The target is an HTH LytTR-type domain-containing protein from Spirosomataceae.

Target sequence: MKKIRIGGHLFAQPKKLLRLEADVNYTHIYYKDGRYVYVATTLGKLESRLKEHGFYRVDRGTVVNVDSIKSYRKVGSCLKAKLSNDLEVNVSKRRVKAFLELSSALAS

Starting minibinder: MKKLIEVTVSKKEFDELLKKQKSKHEAFDKIEKYQKKNNIYIRIIFPDGDKEGIIDLSPDDDDDDDDDDENKKKYNEILIQILQ

The two are predicted to dock like this:
Amino acid sequence: MKKIRIGGHLFAQPKKLLRLEADVNYTHIYYKDGRYVYVATTLGKLESRLKEHGFYRVDRGTVVNVDSIKSYRKVGSCLKAKLSNDLEVNVSKRRVKAFLELSSALAS
Amino acid sequence: MKKLIEVTVSKKEFDELLKKQKSKHEAFDKIEKYQKKNNIYIRIIFPDGDKEGIIDLSPDDDDDDDDDDENKKKYNEILIQILQ
Repeated sequence: MKKIRIGGHLFAQPKKLLRLEADVNYTHIYYKDGRYVYVATTLGKLESRLKEHGFYRVDRGTVVNVDSIKSYRKVGSCLKAKLSNDLEVNVSKRRVKAFLELSSALAS
Repeated sequence: MKKLIEVTVSKKEFDELLKKQKSKHEAFDKIEKYQKKNNIYIRIIFPDGDKEGIIDLSPDDDDDDDDDDENKKKYNEILIQILQ
């Protein structure tokens, strides 16, 4: 049961988190069970803490738990990835190649 | 040793306090300044049903140790004071 610091005084198990969204220098953190947290920790700092725990930054403002990606589809030069709660997030053009490589490795 | 102050407030009441500000981020800036001036941390808790929401505006400094002189009493007045 690994916990990671997600705020000044908050800790979370990475496997319980669904996605993170930047809000300037703040971050919205969404749990798989529907709880949410808003912290004064930047998305970049949280991304660094979560990168070895299966999280991927799909665009400038969004980090997702890869274990929660149900499917994805191509939309122009980008992808739309559907999460376990049916929310769609955009995978920006420059991140598509790395996203597909990560997704292919997990499927093999 | 800094005190952690937990403020329990309904989401509706908190949203109305935010509407009095120019923006959400201006409101958060006021709260953060109040934290620094008064040497405290503020955690806002929305206890609606099973889906608890939390706003924690304390600084995330890797050097910070715990600061558990905590005050668990409700302080709705502190948010009203800060966000007027």

Every structure and binding effect described here was computed rather than measured.

The binder carrying K51I was predicted to match the starting design. In a binder loop, Lys51 had rested against the target's Gly34, and isoleucine reached Arg35 as well. Elsewhere, the binder's Asp64 gained a salt bridge to target Arg5, while its Asp62 lost one to Arg49. The starting design remained the current lead.

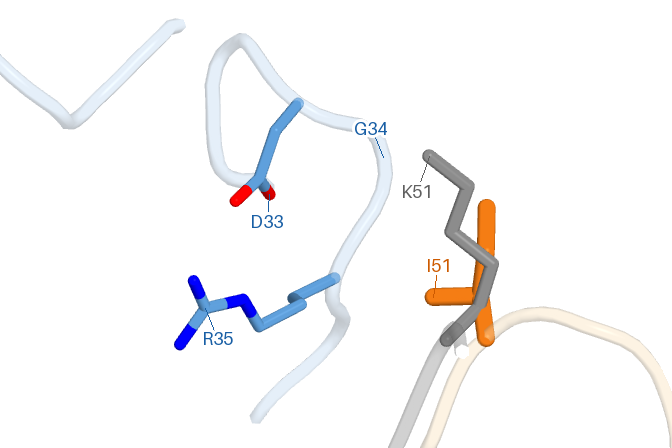
K51I beside target Asp33, Gly34 and Arg35, with the old side chain gray, the new one orange and target residues blue. Only one of the repeated predictions is pictured each time, with dashes for its possible hydrogen bonds; a bond that most other predictions lack is treated as absent in the text.

In the predictions, F28Y appeared to be neutral. Either ring, projecting from the binder's second helix, lay against the target's Tyr26 and Tyr38. The added hydroxyl found no partner on the target, suggesting that the ring was what counted.

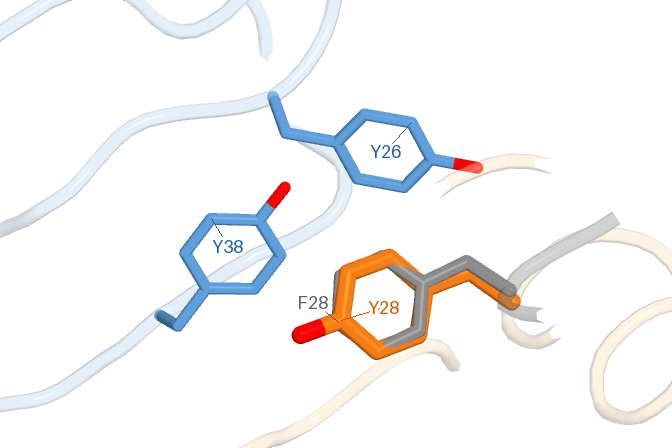
F28Y with target Tyr26 and Tyr38.

Once D64E was introduced, predicted binding was neither tighter nor weaker. Asp64, in the binder's long acidic loop, had only grazed target Arg5, and the longer glutamate made no lasting contact, so little seemed to be at stake.

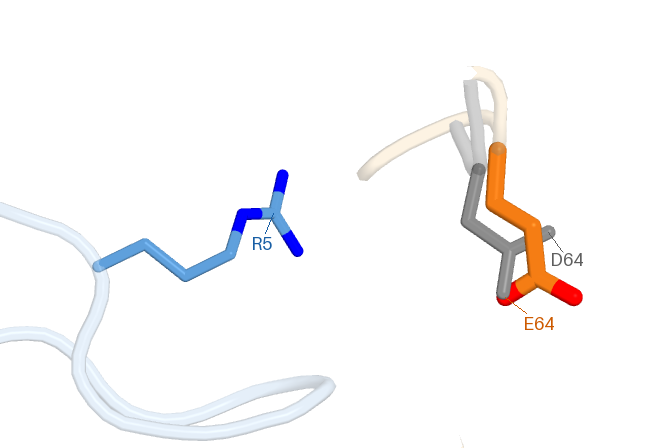
D64E with target Arg5.

D62S was expected to leave binding as it was. Serine gave up this loop position's salt bridge to target Arg49 and merely brushed Arg5, while the binder's Asp56 gained a hydrogen bond to the backbone of target His9. The bridge looked dispensable.

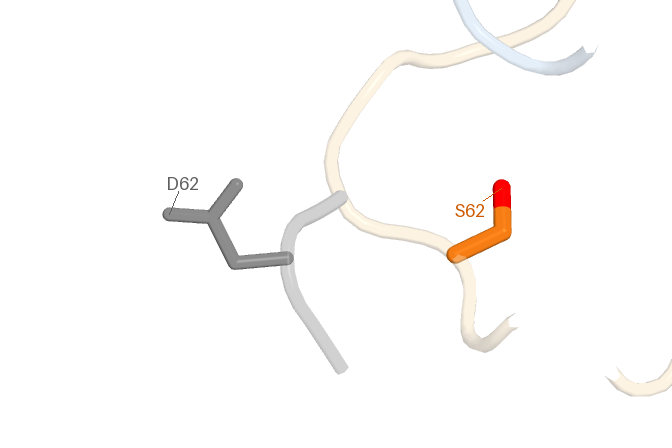
D62S, with the old binder superposed on the new pose.

As for binding, the P59R variant was predicted to be unchanged. Pro59, at the start of the acidic loop, had scarcely met target Gly8, whereas arginine lay against Ala40 and hydrogen-bonded to its backbone. The binder's Arg43 also reached target Leu10, but the Asp62 bridge disappeared. None of the mutations so far was kept.

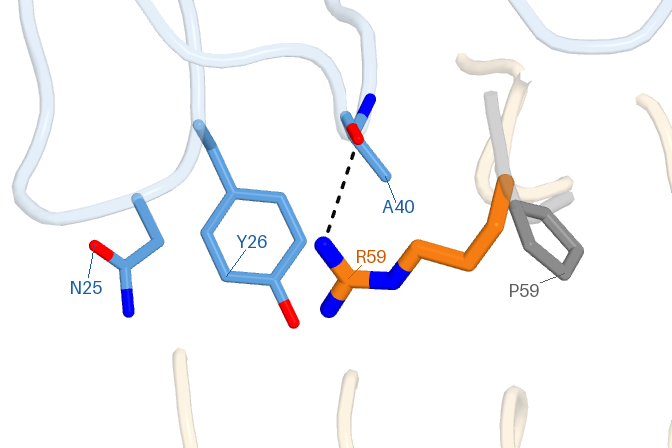
P59R with target Asn25, Tyr26 and Ala40.

The design carrying D66V outperformed the current lead in predicted binding. Asp66 had made no stable contact, but valine settled against the target's His9, probably because a small nonpolar side chain covers a ring more readily than a hydrated carboxylate does. The binder's Glu52 gained a backbone hydrogen bond with target Tyr36, its Arg43 met Leu10 and its Asp60 met Gly8, although Asp62 again let go of Arg49. This design became the current lead.

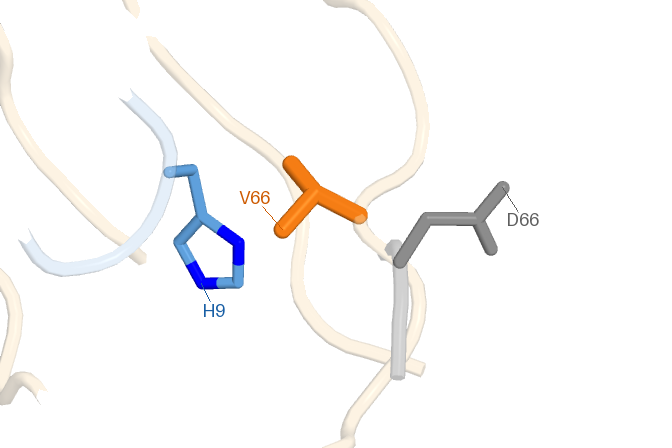
D66V with target His9.

In the modelling, I55P/D62E appeared to compromise binding severely, and no reliable complex emerged. Ile55 had leaned on target Tyr38 from the binder's third strand, which paired with the target's Tyr36–Ala40 stretch, while Asp62 had only skimmed Arg5. Proline lacks an amide hydrogen and may have distorted that strand, but this design could not separate the two mutations.

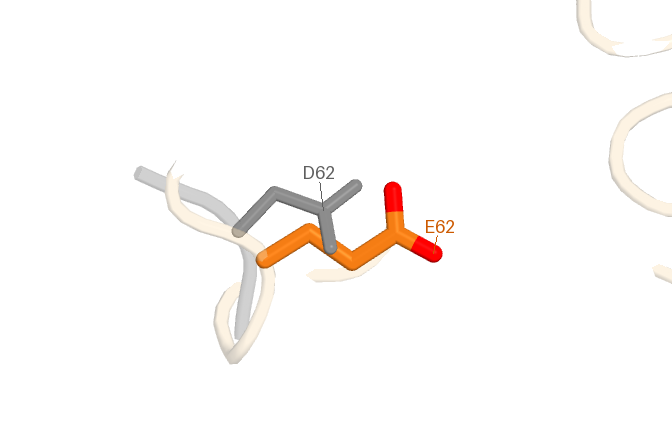
The D62E site in the I55P/D62E design.

With H25Y/D56N introduced, the design became a tighter binder in the prediction. On the second helix, Tyr25 kept histidine's hydrogen bond to target Asp23 and its contact with Tyr26, and also pressed against Asp23 and Val24. On the third strand, Asn56 preserved the backbone pairing with target Tyr38 and Ala40 and the contact with Leu10, and added a hydrogen bond to the Gly8 backbone.

Nearby, the binder's Ser58 met target Gly8, and Asp60 and Asp64 formed backbone hydrogen bonds with Arg5 and His9, respectively, while Arg43, Phe46 and Leu57 each lost some packing. A larger ring and an amide able to donate hydrogen bonds both plausibly helped, though neither could be credited alone. Both were carried forward with Val66 as the current lead.

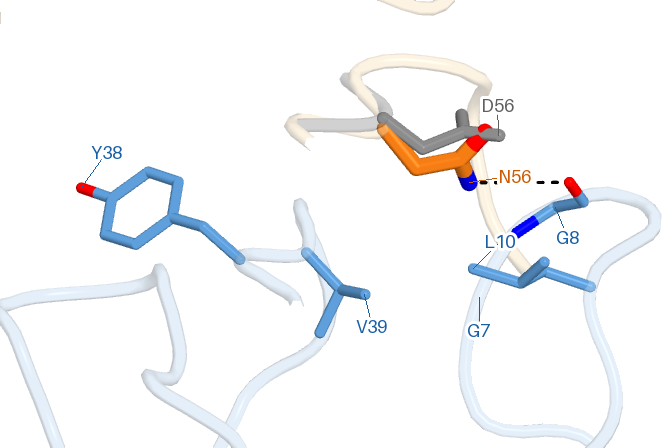
D56N with target Gly7, Gly8, Leu10, Tyr38 and Val39.

E52P was expected to weaken binding. Glu52, in the loop before the third strand, had shared a backbone hydrogen bond with target Tyr36, whereas proline hardly reached that residue. Its constrained backbone probably cut the strand pairing short. The binder's Ser58 also traded packing on target Gly8 for a hydrogen bond to its backbone.

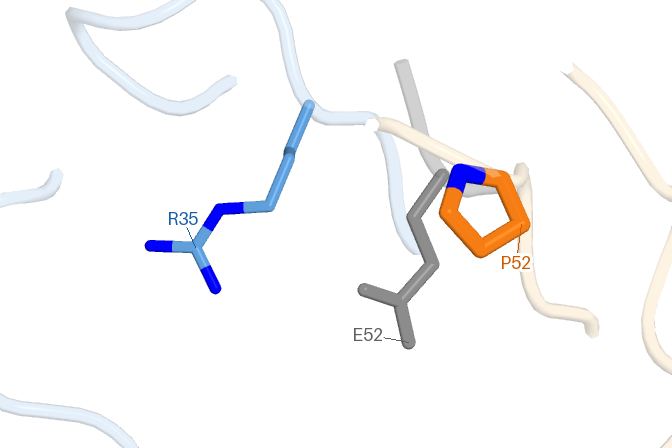
E52P with target Arg35.

In terms of predicted binding, the I5L variant was badly impaired, and it could not be placed on the target with confidence. Ile5, in the binder's first strand, had no persistent target contact, so the interface offered no explanation. Its β-branched side chain may have supported the fold in a way leucine could not.

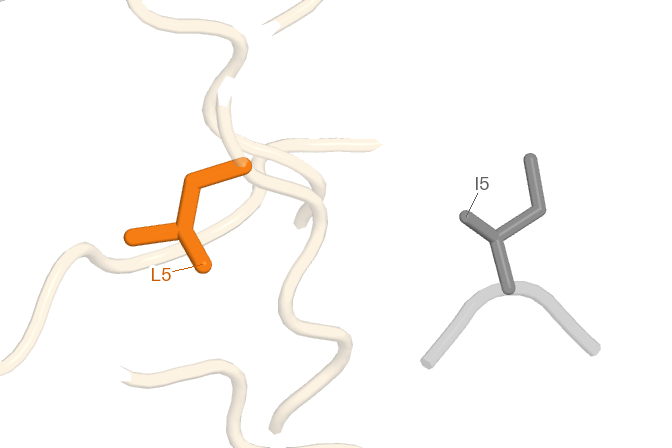
I5L, with the variant superposed on the earlier design's pose.

The binder carrying E32R/E52P was predicted to underperform the current lead. On the second helix, Arg32 still lay against target Tyr26 but lost glutamate's hydrogen bond to it, and Pro52 again forfeited the backbone bond to Tyr36. Since E52P alone had been unfavorable, the arginine's own effect remained uncertain.

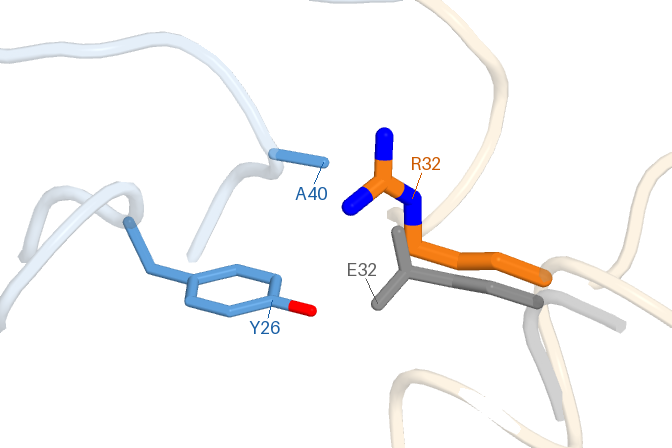
E32R with target Tyr26 and Ala40.

By the calculations, D62E on its own appeared to compromise binding sharply, leaving no dependable pose. In the current lead, Asp62 only grazed target His9, so the contacts did not account for this. Serine had been tolerated in the starting design, so the loop may have needed a short side chain here. The result also raised doubt about blaming proline for the I55P/D62E outcome.

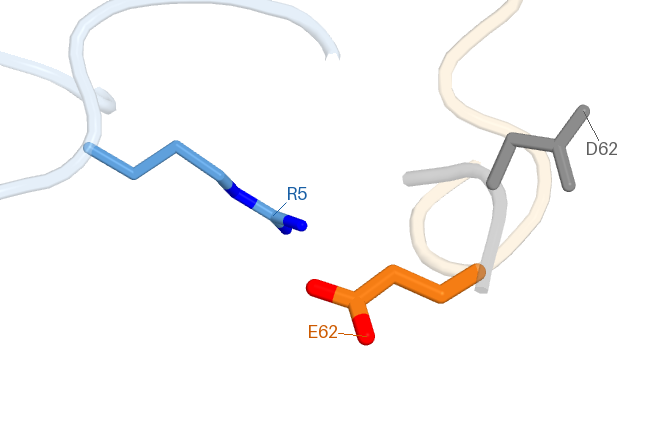
D62E near target Arg5, with the variant superposed on the earlier design's pose.

Once I80K was introduced, the design was modelled as a far weaker binder. Neither residue at this position in the third helix held on to the target. Yet the binder's Phe28 lost target Tyr26, and its Tyr41 and Arg43 lost His9, although Asn56 gained a hydrogen bond to the Gly7 backbone. A charge in place of a hydrophobic residue may have unsettled the fold that positioned these side chains.

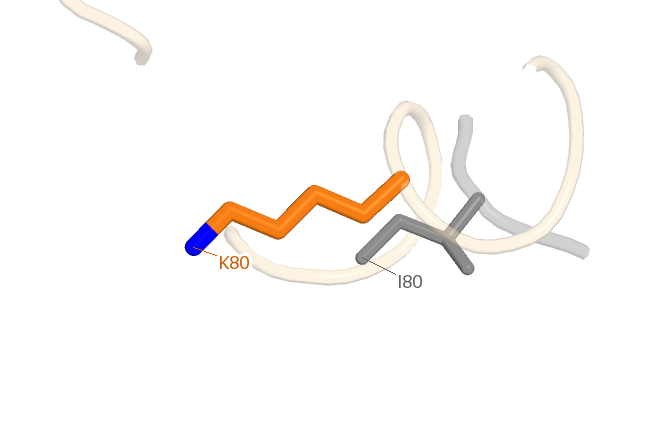
The I80K site on the binder.

D50P was expected to weaken binding greatly. Neither aspartate nor proline, in the loop leading to the third strand, engaged the target consistently, but farther along the binder's Asp60 lost its salt bridge to target Arg5 and its contact with Gly7. Stiffening the loop may have shifted how the binder sat.

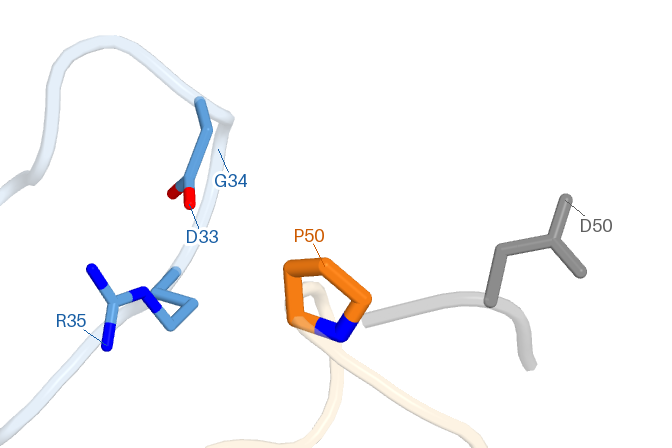
D50P near target Asp33, Gly34 and Arg35, with the old binder superposed on the new pose.

For binding, the K24H/R43Q variant was predicted to be heavily impaired. On the second helix, Lys24's salt bridge to target Asp23 gave way to a hydrogen bond from histidine. On the second strand, Arg43 had hydrogen-bonded to the backbone of target His9, whereas the shorter glutamine only brushed Leu10. The binder's Asp60 also lost its backbone bond with target Arg5, though Leu57 regained Tyr38. Either long, basic side chain could have been the costly loss.

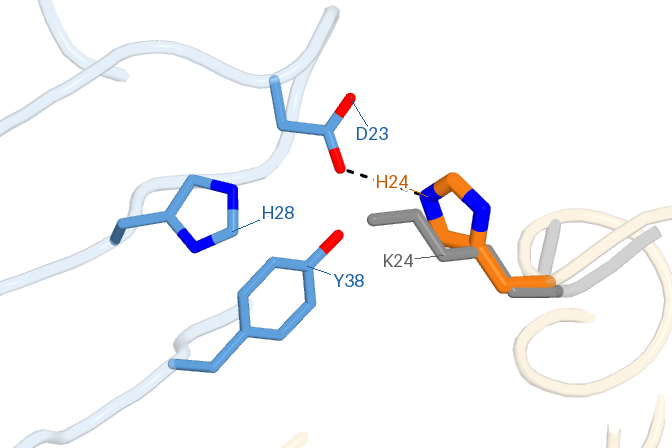
K24H with target Asp23, His28 and Tyr38.

The design carrying N56G/N76L fell far short of the current lead in predicted binding, with no trustworthy pose. Glycine removed the side chain that had lain against target Leu10 beside Gly8, and its flexibility may have loosened the pairing with Tyr38 and Ala40. Asn76, in a binder loop, had made no regular target contact, but a contribution from N76L could not be excluded.

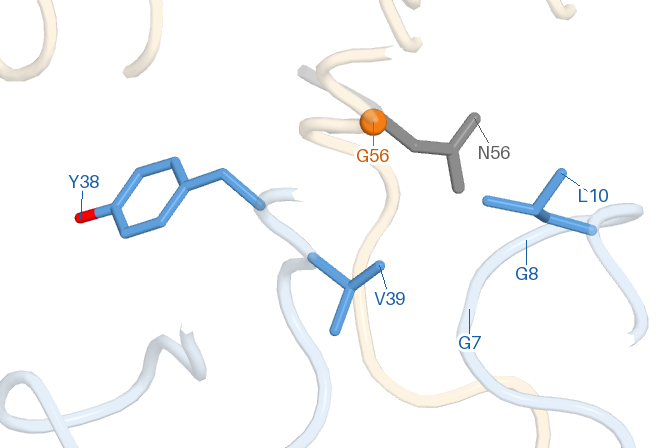
N56G with target Gly7, Gly8, Leu10, Tyr38 and Val39.

The best design overall was H25Y/D56N/D66V, predicted to bind far better than the starting design, with a confidently modelled interface.

Final sequence: MKKLIEVTVSKKEFDELLKKQKSKYEAFDKIEKYQKKNNIYIRIIFPDGDKEGIINLSPDDDDDDVDDDENKKKYNEILIQILQ

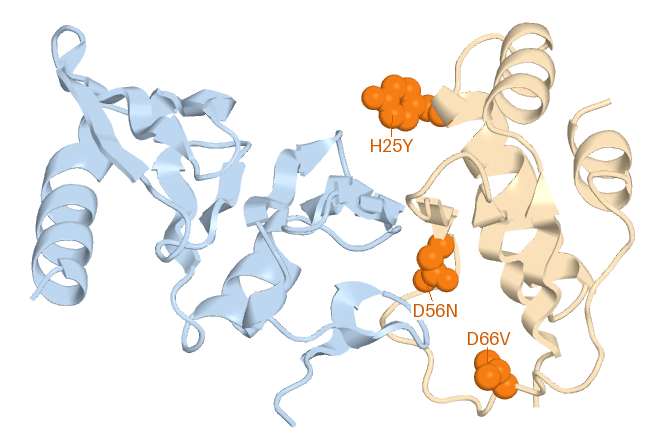
The final complex, with the target pale blue, the binder pale orange and the side chains that differ from the start as orange spheres.

For this target, the predictions favored a binder strand that paired with the backbone of Tyr36, Tyr38 and Ala40, here through Glu52, Ile54 and Asn56, with Ile55 against target Tyr38. Beside it, they favored a helix presenting aromatic rings at positions 25 and 28 to the target's surface around Tyr26. The best design also kept Lys24 paired with target Asp23 and Glu32 hydrogen-bonded to Tyr26.

Around the target's Gly7–Leu10 segment, the favored arrangement placed a small hydrophobic residue, Val66, against His9 along with Tyr41, while Asn56 and Arg43 hydrogen-bonded to exposed backbone. The binder's acidic Asp60 engaged target Arg5, Thr41 and Arg49, whereas extra contacts from positions 51 and 59 brought no predicted gain.

The predictions argued against proline at binder positions 50 and 52, glutamate at 62, and the paired changes K24H/R43Q and N56G/N76L. They also favored keeping Ile5 and Ile80, which made no steady target contact but probably supported the binder's fold.